Engineer: Our nanobody covers a patch of strands and loops on a DUF1488 domain-containing protein from Rhodopseudomonas.

The target sequence is MTFTSGKFRGYDGDRSVVLFSMMDDYTEVPCAISSDAMDFLDGAKRTPAAQREQQFMRLRASIEQRAEHKFVHAELEGNPAGVILRSIDFR

The starting binder is QVQLQESGGGLVQAGGSLTLSCAVSGLTSRVYAVGWFRQAPGKEREFVAAIRWRSGSTYYTDSVKGRFTISRDNAKNTVFLQMNSLKPEDTAVYYCAALTSVFNTDDTDESYYDYWGQGTQVTVSS

Here is the predicted structure of the unmutated complex.
């Protein structure tokens, strides 16, 4: 099973997440990573919203690797169901 | 796990006012919005109002705009629905609900709300 890169969808300030997608074959799987988790990975504090896309792209390989791990273990949540990454997922 | 408990329902005469409260507990850090929904006898449950947890942005169904106000007390994790100028057609069981999904596209759609209270009856007599 190949779980591959999808799209960067944007930063949602109200929910404090970056939204993105991954591909399970031809099926697009919704994903999110919290801003706190990205700051933890990056060694940063309170990254401005305008920098969140660049931050995500810088961390993308690590983010997508963890998302694949959760997906393969059926750790899905939300509605629609997808992968949500938080600080705890990287500790 | 998020728990919600409504209070403040009761019987009130048309033109009167009532304040509903929703106490939110548990993993409240995962709550992105709280909404009020209502269900009259024999009808589908419908959206009334919602408030986003962080921004405080509010949304109302058209029939309650100008009469109902949703608000939040951050210190107590409590959401209020102030209902003024009540009409008999406002009679329903009122539910509060928490939205914890980051993937929703519509804060007024009850299918995105993951956790629900037990409901409180509001009866408006003429």
């Amino acid at each position: 099973m190949t779980f591959t890169s999808g799209k960067f969808r944007g930063y949602d300030g109200d929910r404090s997440v970056v939204l993105f997608s991954m591909m399970d074959d031809y099926t697009e799987v919704p994903c999110a990573i919290s801003s706190d988790a990205m700051d933890f990975l990056d060694g940063a504090k309170r990254t401005p919203a305008a920098q969140r896309e660049q931050q995500f792209m810088r961390l993308r390989a690590s983010i997508e690797q963890r998302a694949e791990h959760k997906f393969v273990h059926a750790e899905l949540e939300g509605n629609p169901a997808g992968v949500i990454l938080r600080s705890i997922d990287f500790r | 796990q998020v728990q919600l408990q409504e209070s403040g329902g009761g019987l009130v005469q048309a033109g009167g006012s009532l304040t509903l409260s929703c106490a939110v507990s548990g993993l409240t850090s995962r709550v992105y919005a709280v909404g009020w929904f209502r269900q009259a006898p024999g009808k589908e449950r419908e959206f009334v109002a919602a408030i986003r947890w962080r921004s405080g942005s509010t949304y109302y169904t058209d029939s309650v705009k100008g009469r109902f106000t949703i608000s939040r007390d951050n210190a107590k994790n409590t959401v209020f629905l102030q209902m003024n100028s009540l009409k008999p057609e406002d009679t329903a069981v009122y539910y509060c609900a928490a939205l914890t999904s980051v993937f929703n596209t519509d804060d007024t759609d009850e299918s995105y709300y993951d956790y629900w209270g037990q409901g409180t009856q509001v009866t408006v007599s003429s």

What is that patch like?

Analyst: Numbering each chain sequentially, the target offers a charged stretch from Asp12 to Arg15, a largely nonpolar area around Pro30, Ala32 and Ile84, and a loop carrying Asn79 and Pro80. Every structure and outcome here is a model's prediction, untested by experiment.

Engineer: Is the F103L variant predicted to be the better binder?

Analyst: Yes, far better, and it becomes the current lead. In CDR3, leucine keeps phenylalanine's contacts with target Pro30, Cys31, Ala32, Pro80, Gly82 and Ile84, giving up Leu19. Binder Arg52 gains a salt bridge to target Asp12, and binder Ser55 a hydrogen bond to Asp14. The smaller side chain may let the loops settle better.

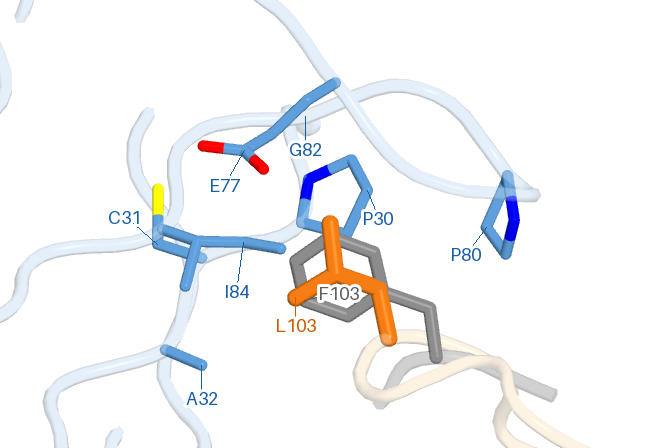
F103L near target Pro30, Ala32 and Ile84, with the old side chain gray, the new one orange and target residues blue. Only one of the repeated predictions is pictured each time, with dashes for its possible hydrogen bonds; only those that persist from model to model count as bonds in the text.

Engineer: What does S111T do to affinity?

Analyst: Nothing meaningful is predicted, so the lead stays. This CDR3 residue bonds to target Asn79 through the backbone, which either amino acid can do.

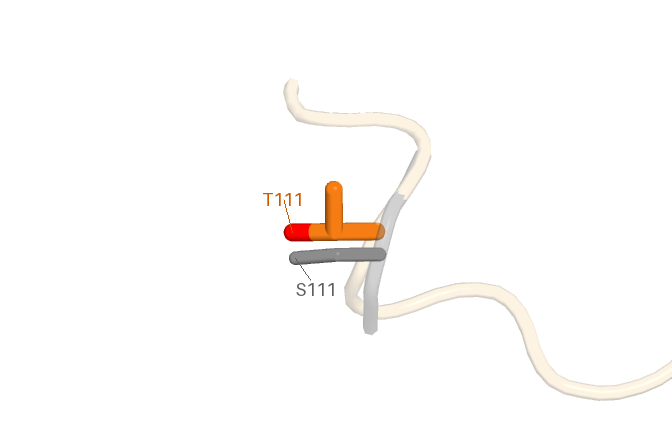
S111T, with no target residue close enough to draw.

Engineer: How would you rate Y32E?

Analyst: Most likely very harmful to binding, so it is dropped. In CDR1, tyrosine lies against target Arg15, whereas glutamate hardly reaches it despite the opposite charge. Binder Ser101 also loses its bond to Arg15. The ring's broad face probably matters more than charge.

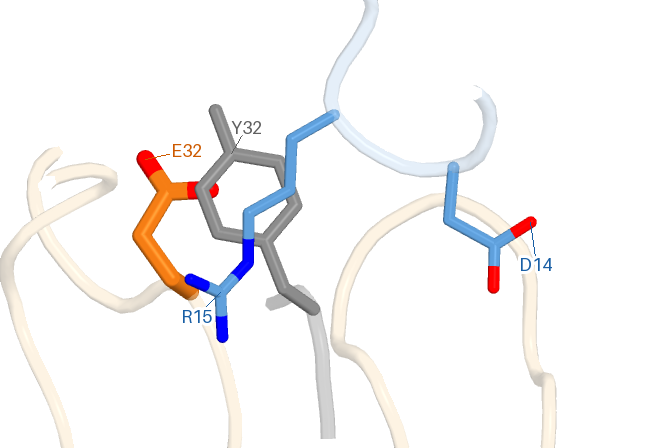
Y32E beside target Asp14 and Arg15.

Engineer: True or false: R52Q would outperform the current lead.

Analyst: False, it is predicted to fall far short. In CDR2, Arg52 forms salt bridges with target Asp12 and Asp14. Neutral glutamine only rests against Asp14, and binder Val102 and Asn104 lose hydrogen bonds to target Arg15. Positive charge seems valuable here, even with Arg15 nearby.

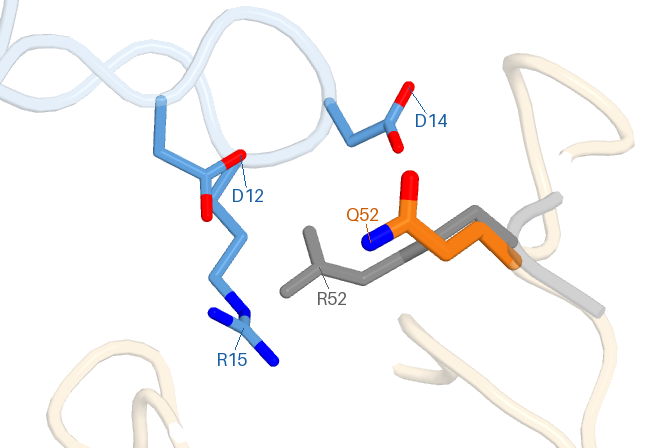
R52Q beside target Asp12, Asp14 and Arg15.

Engineer: Would Y32H+R54Y count as affinity maturation?

Analyst: No, it erodes predicted affinity and is set aside. Histidine still lies against target Arg15, but tyrosine at CDR2 position 54 only grazes Asp14, losing arginine's hydrogen bond to that backbone. Either edit could be responsible.

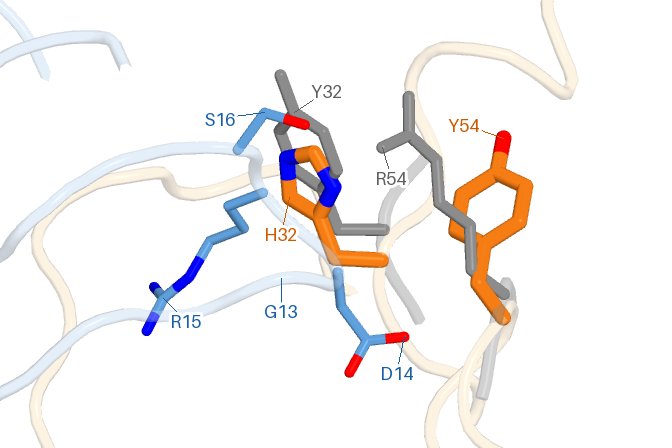
Y32H+R54Y near target Asp14, Arg15 and Ser16.

Engineer: Is the binder improved by N104S?

Analyst: It appears so in the predictions, making this the current lead. Serine in CDR3 keeps both kinds of hydrogen bond that asparagine makes to target Arg15, and binder Val102 regains contact with target Ile84. A shorter polar side chain may fit more easily.

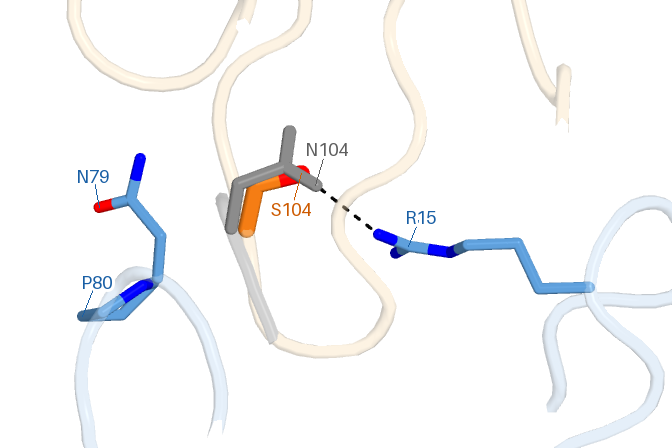
N104S near target Arg15, Asn79 and Pro80.

Engineer: On this lead, is S111T predicted to bind better?

Analyst: No, comparably, so Ser111 stays. The backbone bond to target Asn79 persists, and binder Arg54 picks up one to Asp14 without evident benefit.

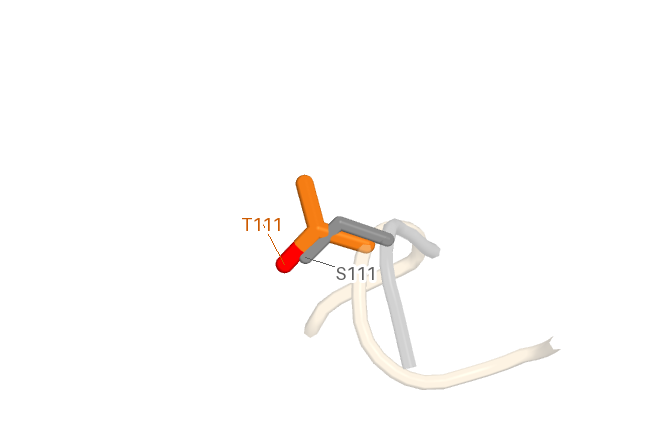
S111T, with no target residue within drawing range.

Engineer: What does Y32K+R54Y do to affinity?

Analyst: It lowers predicted affinity sharply, and we keep the lead. Lysine touches target Arg15 but puts like charges together, Tyr54 loses the hold on target Asp14, and binder Val102 loses its backbone bond to Arg15. Repulsion may contribute, though this step cannot separate the edits.

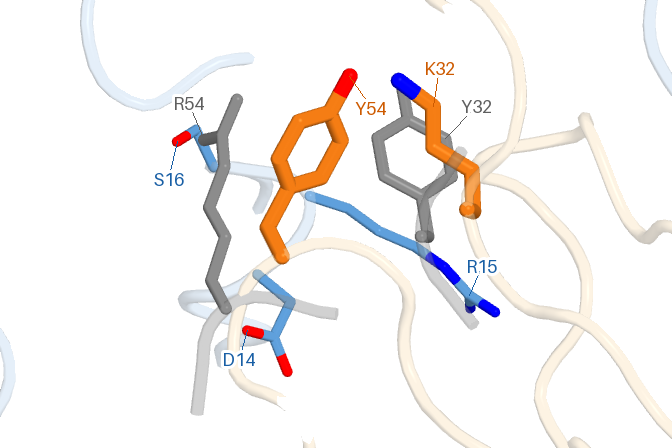
Y32K+R54Y near target Asp14, Arg15 and Ser16.

Engineer: Rate W53I+S111T for me.

Analyst: Most likely beneficial to binding, and both edits join the current lead. Neither tryptophan nor isoleucine at CDR2 position 53 touches the target consistently, and Thr111 keeps the bond to target Asn79. Since S111T alone looks neutral, W53I or the pairing is the likely source, but the contacts don't explain it.

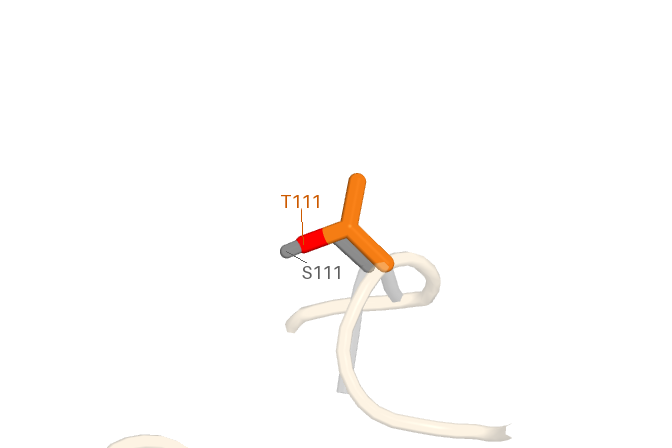
S111T, shown without any target residue, since none is close enough.

Engineer: True or false: R52F+T105L would beat the current lead.

Analyst: False, it is expected to underperform. In CDR3, Thr105 only brushes target Arg9, while leucine settles against Pro80. However, Phe52 forfeits both aspartate salt bridges, and binder Ser104 loses its bonds to target Arg15. That echoes R52Q, although T105L's share is unknown.

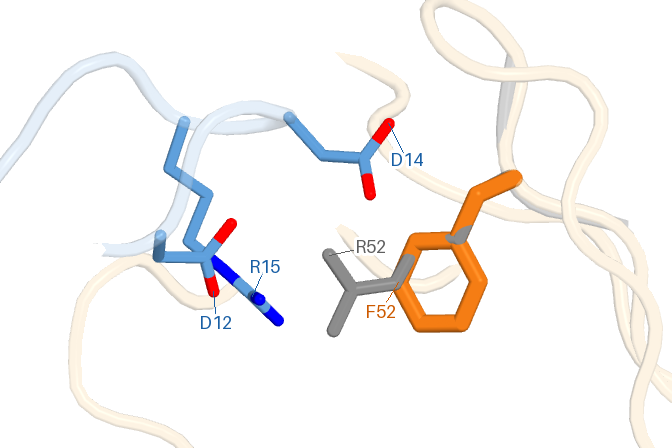
R52F beside target Asp12, Asp14 and Arg15.

Engineer: Does S55Q mature affinity?

Analyst: No, predicted affinity declines, so serine stays. This CDR2 serine bonds to target Asp14 through both backbone and side chain. Glutamine keeps the backbone bond and leans on Gly13 and Asp14, while binder Arg54 loses its bond to target Ser16. The short hydroxyl probably suits the spacing better.

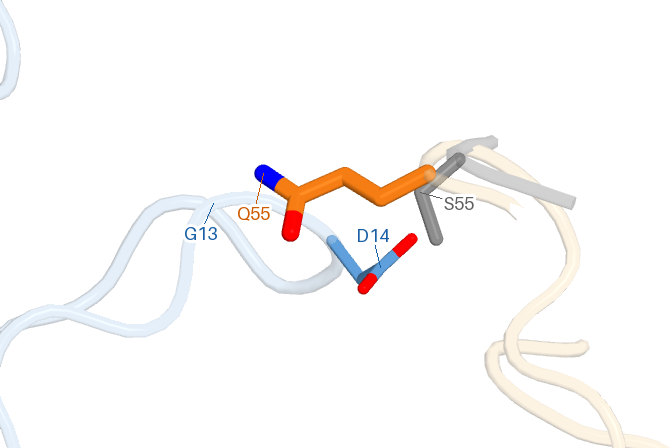
S55Q beside target Gly13 and Asp14.

Engineer: Does Y112D improve the binder?

Analyst: It appears not; modelled binding is much worse. The CDR3 tyrosine rests on target Asn79 and Pro80, while aspartate makes no lasting contact. A small charged group presumably cannot replace a ring against proline.

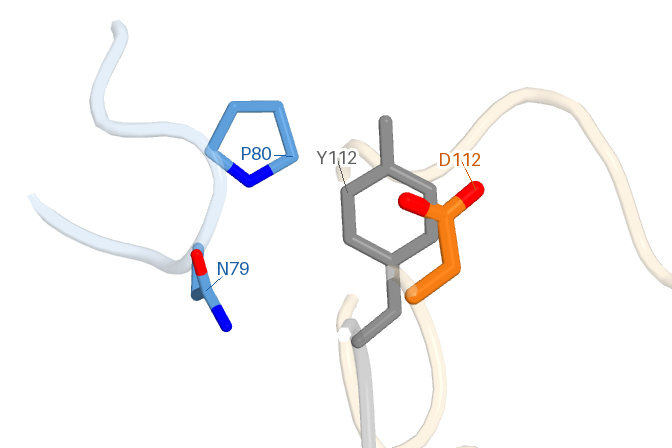
Y112D near target Asn79 and Pro80.

Engineer: Is S55K+Y112F predicted to be the better binder?

Analyst: No, worse, so neither edit is kept. Phenylalanine preserves the contacts with target Asn79 and Pro80. Lysine loses serine's side-chain bond to Asp14 without forming a salt bridge, and binder Arg54 again lets go of target Ser16. The resemblance to S55Q points toward position 55, but Y112F isn't cleared.

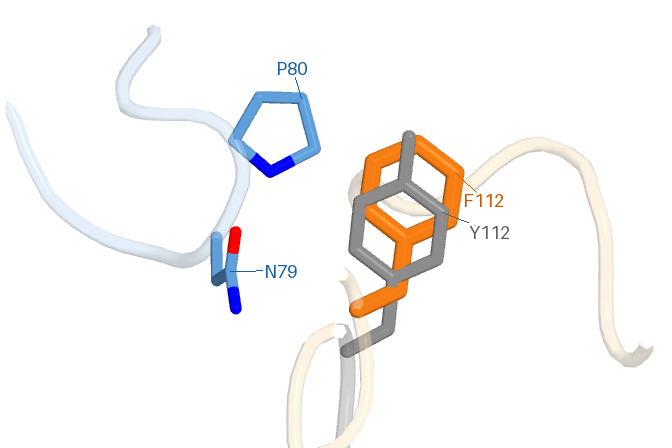
Y112F near target Asn79 and Pro80.

Engineer: How does L103R affect affinity?

Analyst: The prediction is a steep drop, so leucine stays. The model cannot place this variant reliably, leaving its contacts unknown. Putting a charge where leucine meets target Pro30, Ala32 and Ile84 is plausibly costly.

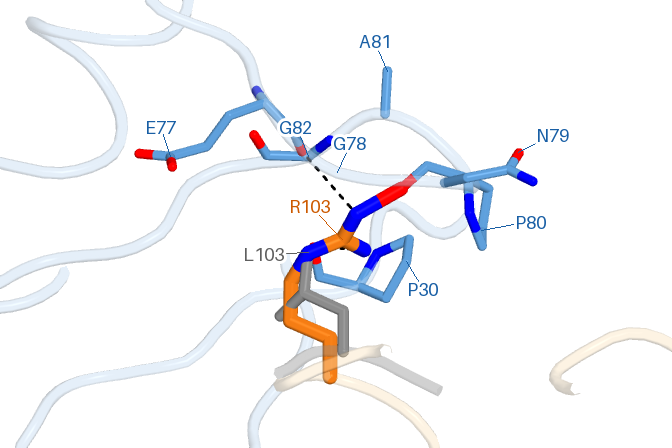
L103R near target Pro30, Asn79 and Pro80.

Engineer: Your rating of Y32D+R54S?

Analyst: Most likely very harmful to binding, and it is discarded. In the lead, Tyr32 meets target Arg15, and Arg54 meets Gly13, Asp14 and Ser16. The variant has no trustworthy placement to compare. The result resembles Y32E, but both edits could contribute.

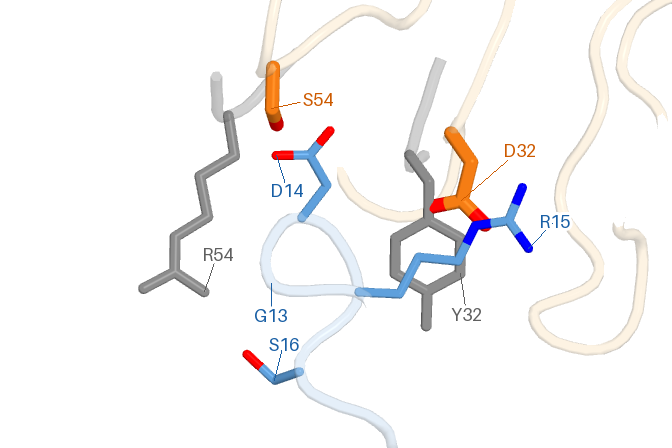
Y32D+R54S near target Gly13, Asp14, Arg15 and Ser16.

Engineer: True or false: R54G would outperform the current lead.

Analyst: False, the predictions tie, and Arg54 stays. Glycine gives up the hydrogen bonds to target Gly13 and Ser16 and scarcely touches Asp14. Those contacts therefore look dispensable, which casts suspicion on position 32 in the paired edits, although tyrosine or serine at 54 could carry its own cost.

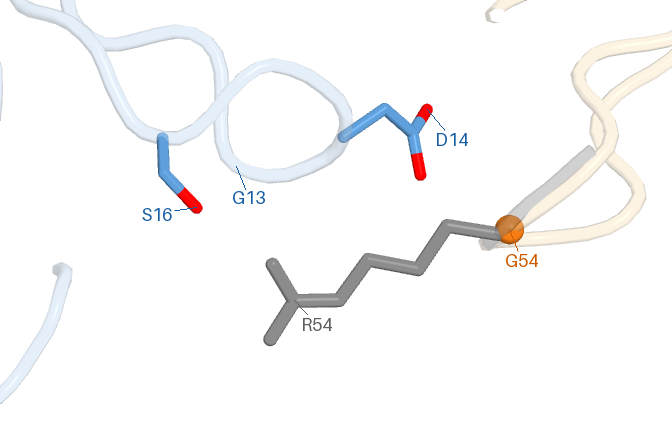
R54G near target Gly13, Asp14 and Ser16.

Engineer: Which design is best overall?

Analyst: The one carrying W53I+F103L+N104S+S111T, predicted to bind far better than the start, with a confidently modelled interface.

Its sequence is QVQLQESGGGLVQAGGSLTLSCAVSGLTSRVYAVGWFRQAPGKEREFVAAIRIRSGSTYYTDSVKGRFTISRDNAKNTVFLQMNSLKPEDTAVYYCAALTSVLSTDDTDETYYDYWGQGTQVTVSS

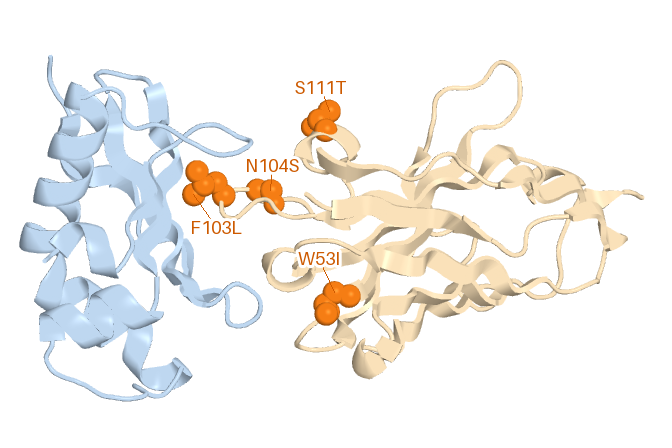
The final complex, with the target pale blue, the binder pale orange and the changed side chains as orange spheres.

Engineer: So what does this target want from a binder?

Analyst: The predictions favor a compact hydrophobic side chain at binder position 103, leucine over phenylalanine, against target Pro30, Ala32 and Ile84. They favor arginine at 52 for target Asp12 and Asp14, and small hydrogen-bonding serines at 55 and 104 for Asp14 and Arg15. Aromatic rings suit 32 and 112, where tyrosines cover target Arg15 and the Asn79–Pro80 loop. Position 111 accepts serine or threonine, 54 tolerates glycine, and isoleucine at 53 is favored alongside Thr111 for unclear reasons. They argue against charged replacements at 32, 103 and 112, removing the charge at 52, and longer side chains at 55.